Scientist: The target is a peptidase C39 family protein from Chloroflexota, possibly just one domain of it.

Target sequence: MPTWLPVPHLKQLADGYCLPACVQMVLAFWGIKQGQTEIARQLQTIPGAGTPGSRLRLLASSTLNVTYQEAELVDLQAALAAGVPPIVLVHTAELPYWQMSFAHAVVLVGLDAETAVLHDPAWDTAAVRVPLSDFLLAWDEMVNLCALIQKK

Starting binder, a 93-residue minibinder: DDDDAPRSVTVRIDVDGVSAEAEQRLRRTRRAPRAVELIEARDDDGEVTLIVLARLNRRDRTVDVNVILIRGGEFRSYRKTSEYDPDNRVEVR

Modelled complex:
Amino acid sequence: MPTWLPVPHLKQLADGYCLPACVQMVLAFWGIKQGQTEIARQLQTIPGAGTPGSRLRLLASSTLNVTYQEAELVDLQAALAAGVPPIVLVHTAELPYWQMSFAHAVVLVGLDAETAVLHDPAWDTAAVRVPLSDFLLAWDEMVNLCALIQKK
Amino acid sequence: DDDDAPRSVTVRIDVDGVSAEAEQRLRRTRRAPRAVELIEARDDDGEVTLIVLARLNRRDRTVDVNVILIRGGEFRSYRKTSEYDPDNRVEVR
């Protein structure tokens, strides 16, 4: 069974807001209430076009640690085991529940040998389960990029 | 062009008391050809899972293999980078 973190699911406000929505979910997990529009301003999100993942580093402050880098599956498992929900970049072409093909961001909330459990900000339904192999291909298409946000 | 690149790789695994062998058919993706396969295996204490990731590095003409052993909820990674092999074999120990 996957290790699950109780991350609140929050839907993106508009196309191009997947990354601000993922940040909002993770901040809410840490007890930090911040609106998606303000997060999008901090990330310099272009409505409809999205946000480069490297802009996540702009969220670092005296109260937040932020890393954004290439990672491996063992790093994702370690983050979840430490109670830190990763934000991962995925290409939806490899995800079985998507009909469209584009670069996207999701929150990884659970992981085991067979399954990755995702909070996808484009979906109303929390905890989308995907085969781990599909997730790994989707993540690899985005160069295994992963962000970790933690309260200091 | 990549006409001498392998289309499959046989990965022989012998890590931390677990032995397995898998043929990885490298699928074309938007980036380099790669494969992911989940293998159920056993050790002395019961069932374990191996995840075998293989990808080509066309610039270096190598195959990068990452074997992840999942045992008791722990994940361990064993990596090997090998030059293209005439027999398309990679050993991970």

What is the site like?

Colleague: It is largely helical. The target offers hydrophobic side chains, including Leu73, Val74, Leu111, Leu132, Leu136 and Leu137, and acidic ones, including Glu72, Glu94, Asp140 and Glu141. All structures and binding effects here are computed and would need experiments to confirm them. Each mutant changes the binder and is compared with the incumbent, the best design so far.

Scientist: Would the mutant with leucine in place of Phe75 bind less well than the starting design?

Colleague: Yes, it is predicted to bind less well. From a binder strand, Phe75 rests against the target's Leu73, Val74, Gln77 and Leu111. Leucine yields no reliable pose, so I can only infer that it is too small for this patch.

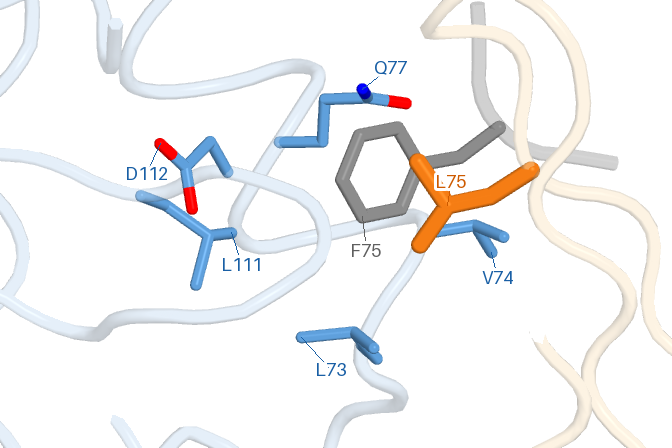
Leucine (orange) in place of Phe75 (gray), with target residues Leu73, Val74, Gln77, Leu111 and Asp112 in blue. These views use one predicted model apiece and draw its polar contacts as dashes; the discussion ignores those that don't recur across predictions.

Scientist: I'm tempted to drop asparagine in place of Phe75 from the panel. Would I miss a better binder?

Colleague: No, drop it; predicted binding falls sharply. Again the pose is uncertain, but a small polar amide seems a poor partner for the target's leucines.

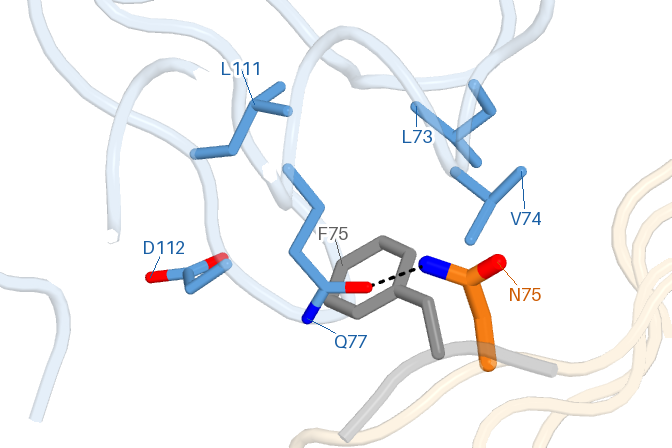
Asparagine in place of Phe75, with target Leu73, Val74, Gln77 and Leu111.

Scientist: Classify tryptophan in place of Phe75: enhancing, neutral or detrimental?

Colleague: Strongly enhancing, by prediction, and it becomes the incumbent. Tryptophan keeps the target's Leu73, Gln77 and Leu111, and trades Val74 for Asp112. Its broader ring probably covers the patch better. Elsewhere, binder Leu38 gains target Ala113, while binder Thr49 leaves Ala113 and binder Ile51 leaves target Leu132.

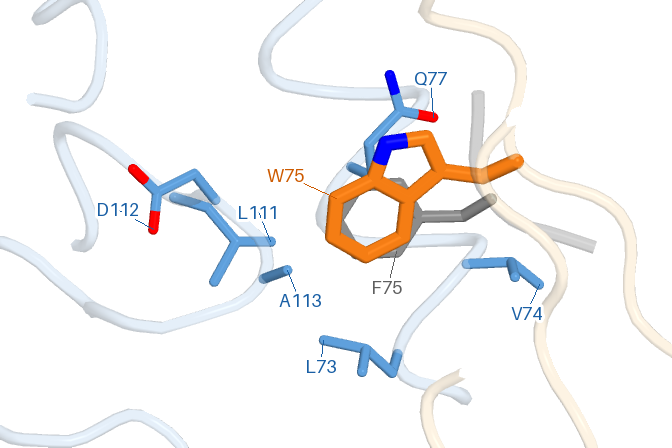
Tryptophan in place of Phe75, with target Leu73, Gln77, Leu111 and Asp112.

Scientist: With Trp75 carried forward, does alanine in place of Leu69 reduce binding?

Colleague: Yes, predicted binding drops. Neither side chain holds a steady contact with the target, and other binder residues actually gain some, so contacts don't explain it. Leu69 may support the binder's own fold.

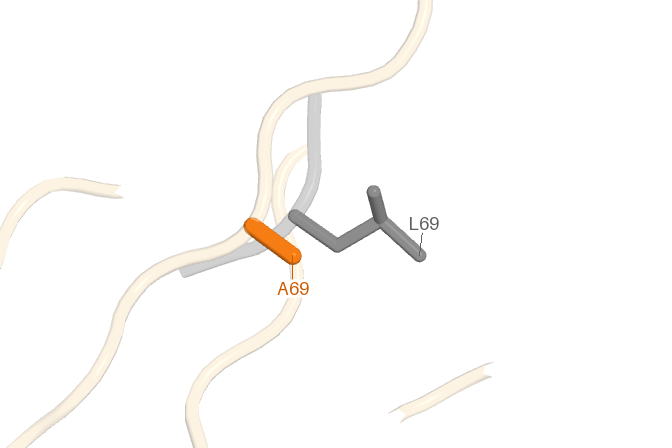
Alanine in place of Leu69, with no target residue close enough to draw.

Scientist: Claim: the mutant with isoleucine in place of Leu38 binds about as well as the incumbent. True or false?

Colleague: True, as modelled, so Leu38 stays. Leucine lies against the target's Ala113 and Glu114, whereas isoleucine meets Leu132. A similarly sized aliphatic side chain apparently serves either way.

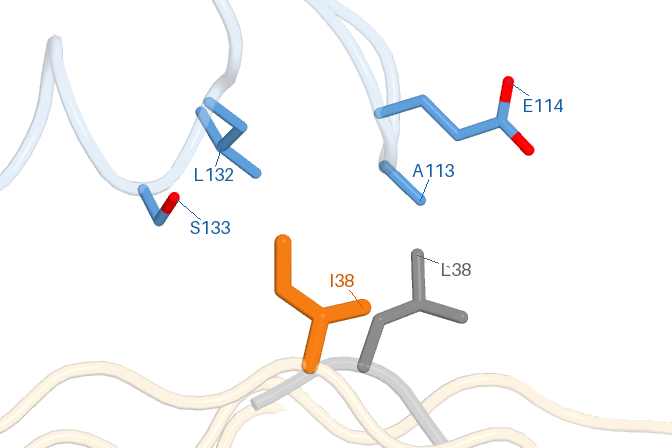
Isoleucine in place of Leu38, with target Ala113, Glu114 and Leu132.

Scientist: Is the effect of phenylalanine in place of Leu38 positive, negative or null?

Colleague: Predicted to be strongly negative. The ring gives up the target's Ala113 and Glu114 for Leu132 and Ser133. Isoleucine makes a similar move harmlessly, so I suspect the ring's bulk or shape.

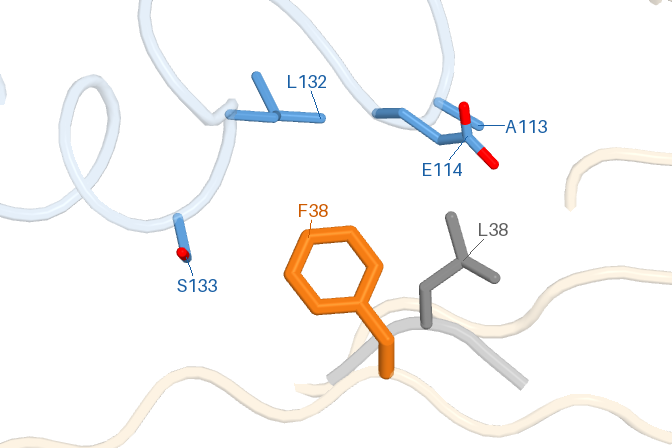
Phenylalanine in place of Leu38, with target Ala113, Glu114, Leu132 and Ser133.

Scientist: Would lysine in place of Arg34 make a weaker binder?

Colleague: No, it is expected to bind about as well, and Arg34 stays. Lysine preserves the packing against the target's Leu137 and Asp140 and the salt bridge to Asp140, and adds one to Glu141. A long, positive side chain seems sufficient.

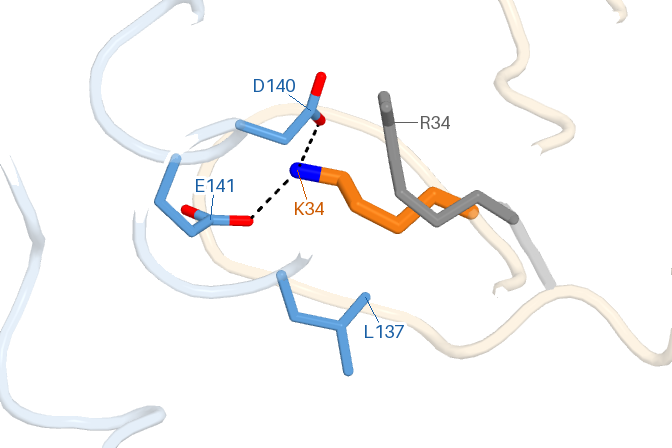
Lysine in place of Arg34, with target Leu137, Asp140 and Glu141.

Scientist: If I skip leucine in place of Arg30, am I missing a better binder?

Colleague: No, computed binding is much weaker. From a binder loop, Arg30 lies against the target's His91 and Glu141, with a backbone hydrogen bond to Glu141. Leucine keeps no lasting contact. Binder Arg27 also loses its salt bridge to target Glu94, and binder Arg31 its bonds to target Asp140, suggesting that Arg30 helps seat the whole loop.

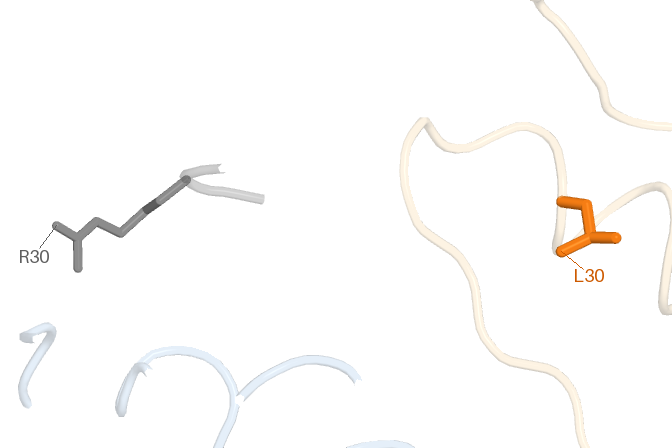
Leucine in place of Arg30, with the old binder overlaid on the new pose and no target residue close enough to draw.

Scientist: Is asparagine in place of Leu53 enhancing, neutral or detrimental?

Colleague: Detrimental, in the prediction. Both side chains only graze the target's Leu136, so contacts say little. A polar amide may suit this hydrophobic neighbor, or the binder's strand, less well.

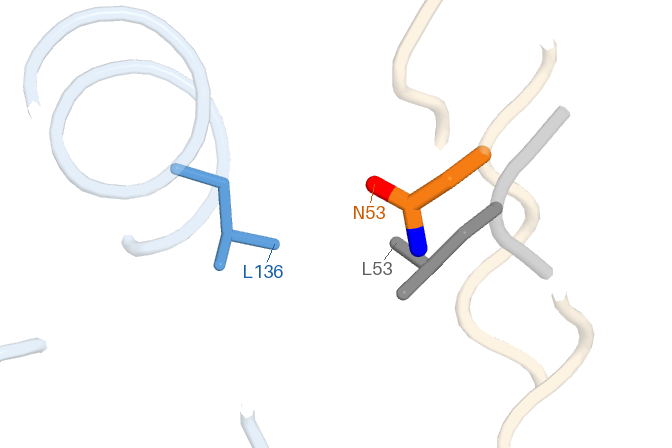
Asparagine in place of Leu53, with target Leu136.

Scientist: Does tryptophan in place of Leu38 reduce binding?

Colleague: Yes, predicted binding drops steeply. Tryptophan hydrogen-bonds to the backbone of target Ala113 but, like phenylalanine, packs against Leu132 and Ser133. Binder Val36 loses its contact with Ser133. Both aromatic results suggest that space here is limited.

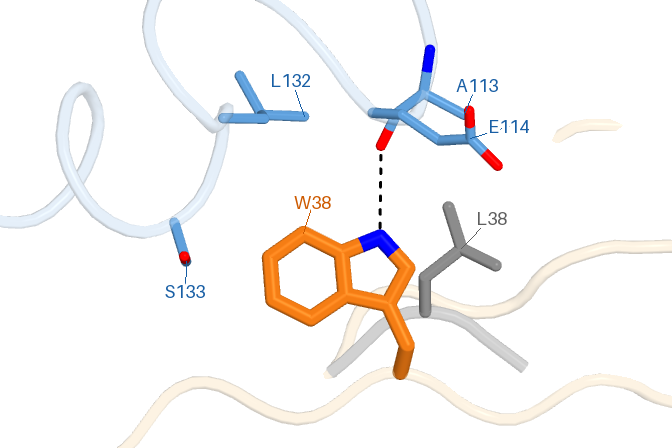
Tryptophan in place of Leu38, with target Ala113, Leu132 and Ser133.

Scientist: Claim: lysine in place of Ile51 leaves binding about equal. True or false?

Colleague: False; it is predicted to bind far worse. Ile51, on a binder strand, touches target Ala113, while lysine lies against Leu132, probably putting a charge in hydrophobic surroundings. Binder Leu38 also loses Ala113, and binder Arg31 its salt bridge to target Asp140.

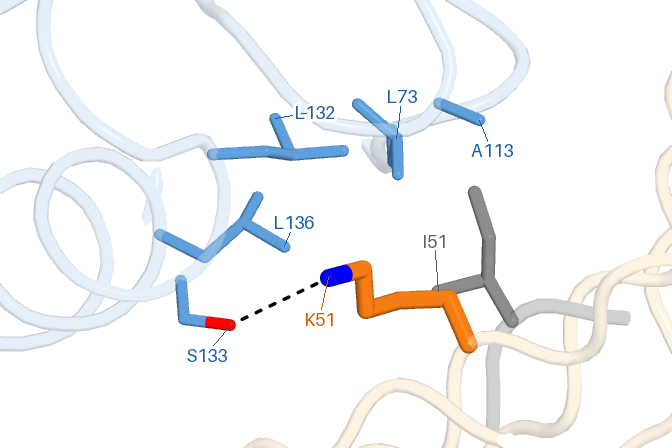
Lysine in place of Ile51, with target Leu73, Ala113, Leu132 and Leu136.

Scientist: Is lysine in place of Arg27 positive, negative or null for affinity?

Colleague: Essentially null, as computed, so Arg27 stays. Either residue forms a salt bridge from the binder's loop to target Glu94, which suggests the charge is what counts.

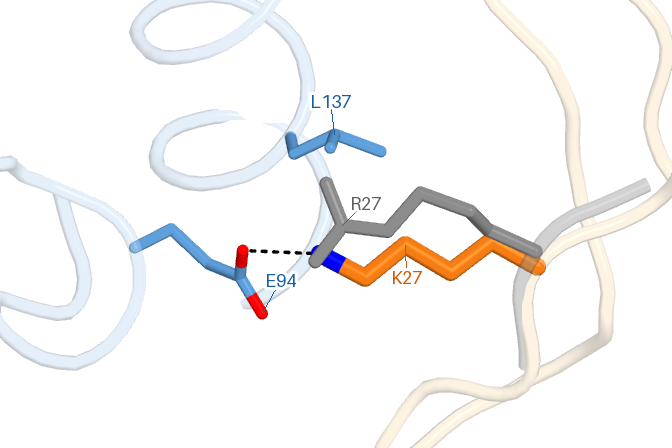
Lysine in place of Arg27, with target Glu94 and Leu137.

Scientist: Would the mutant with glycine in place of Ala32 bind less well?

Colleague: No, it is predicted to bind far better and becomes the incumbent. Neither residue makes steady contact with the target. Binder Arg31 gains target Val143, but that also happens in mutants that don't improve, so it cannot explain the gain alone. Glycine may allow a backbone shape that seats this arginine-rich loop better.

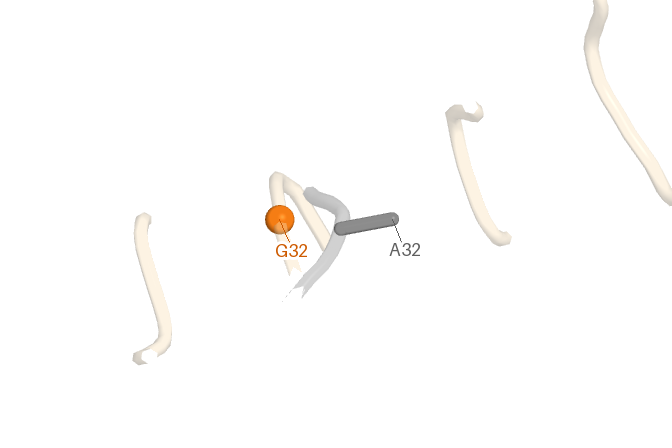
Glycine in place of Ala32, with no target residue close enough to draw.

Scientist: Now carrying Gly32 and Trp75, I'm inclined to leave out threonine in place of Val63. Would I lose a better binder?

Colleague: No, predicted binding is about the same, and Val63 stays. Neither residue engages the target, and threonine's similar branched shape probably suits the strand.

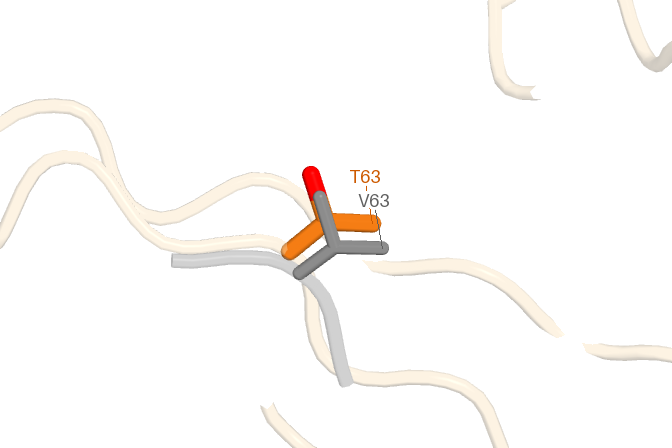
Threonine in place of Val63, with no target residue close enough to draw.

Scientist: How would you classify alanine in place of Asp3?

Colleague: Neutral, by prediction, so it isn't adopted. This loop position near the binder's N-terminus has no stable target contact with either side chain.

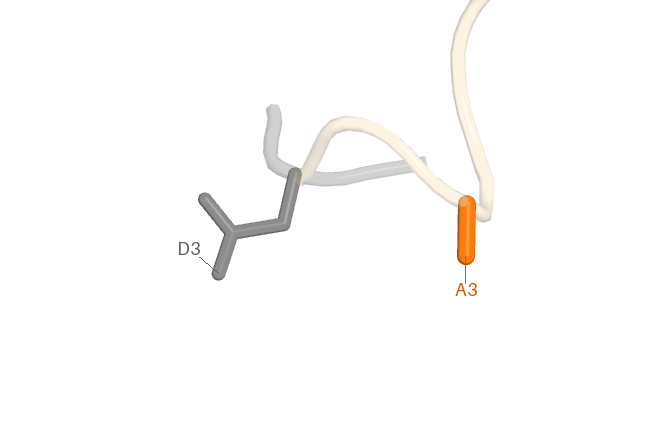
Alanine in place of Asp3, with the old binder overlaid on the new pose and no target residue close enough to draw.

Scientist: Does glutamate in place of Trp75 reduce binding?

Colleague: Yes, greatly, according to the prediction. No trustworthy pose emerges. Presumably it loses the ring's packing on the target's Leu73 and Leu111 and brings a negative charge near Asp112.

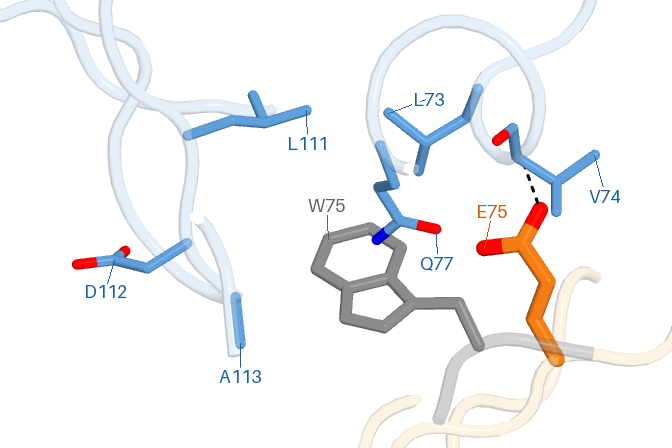
Glutamate in place of Trp75, with target Leu73, Gln77, Leu111 and Asp112.

Scientist: Claim: the mutant with tyrosine in place of Trp75 matches the incumbent. True or false?

Colleague: False; modelled binding is far weaker. Tyrosine returns to phenylalanine's target contacts, touching Val74 instead of Asp112, and binder Leu38 and Ile51 both lose target Ala113. Aromatic character alone seems insufficient; tryptophan's size and shape probably matter.

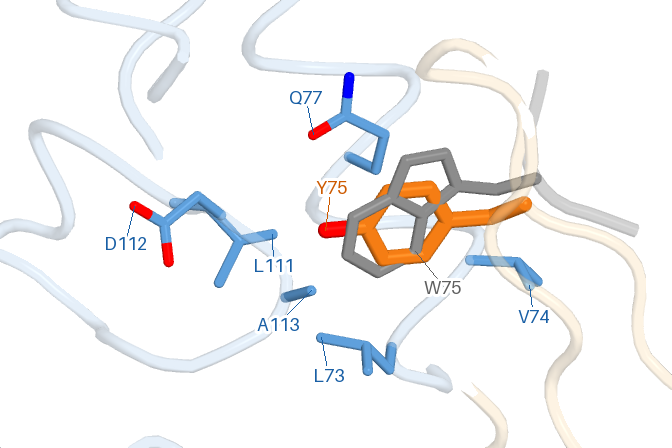
Tyrosine in place of Trp75, with target Leu73, Val74, Gln77, Leu111 and Asp112.

Scientist: Is the effect of glutamine in place of Arg76 positive, negative or null?

Colleague: Null, as predicted, and Arg76 stays. Both side chains merely brush target Val74, so the charge appears dispensable.

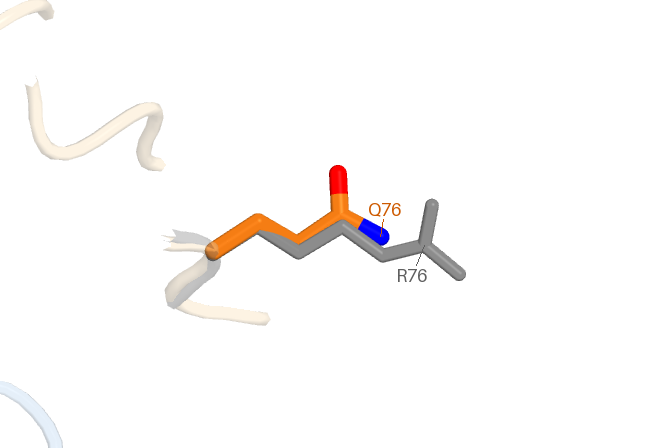
Glutamine in place of Arg76, with target Val74.

Scientist: Which design is best overall?

Colleague: The one with glycine in place of Ala32 and tryptophan in place of Phe75. It is predicted to bind far better than the start, with a confidently modelled interface.

Final sequence: DDDDAPRSVTVRIDVDGVSAEAEQRLRRTRRGPRAVELIEARDDDGEVTLIVLARLNRRDRTVDVNVILIRGGEWRSYRKTSEYDPDNRVEVR

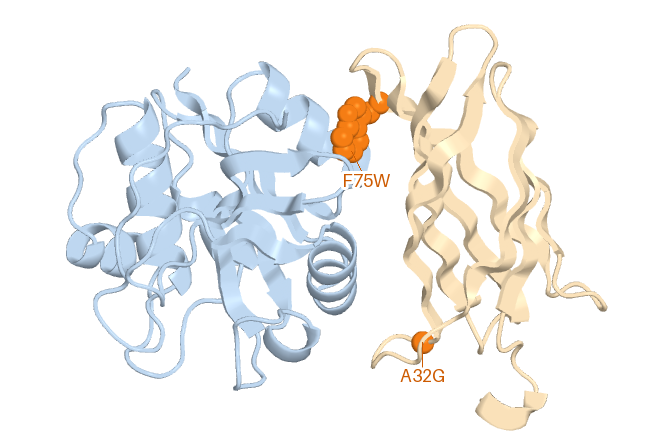
The final complex, with the target pale blue, the binder pale orange and the side chains that differ from the start as orange spheres.

Scientist: So what does this target want from a binder?

Colleague: The predictions favor hydrophobic strands alongside a positively charged region. On the strands, they favor tryptophan at binder position 75, against the target's Leu73, Gln77, Leu111 and Asp112, with leucine or isoleucine at 38, isoleucine at 51 and leucine at 53. Leu69 is worth keeping despite making no steady target contact.

For the acidic side, they favor arginine at binder position 30, against target His91 and Glu141, and glycine at 32 in the same loop. Arginine or lysine serves at 27 and 34, pairing with target Glu94 and Asp140 respectively. Binder Arg31 and Arg55 also form salt bridges to Asp140, and Arg79 to target Glu72, though no mutant tests them.

The predictions argue against smaller side chains at 75, even aromatic ones, and against bulky rings at 38, lysine at 51, asparagine at 53, alanine at 69 and leucine at 30.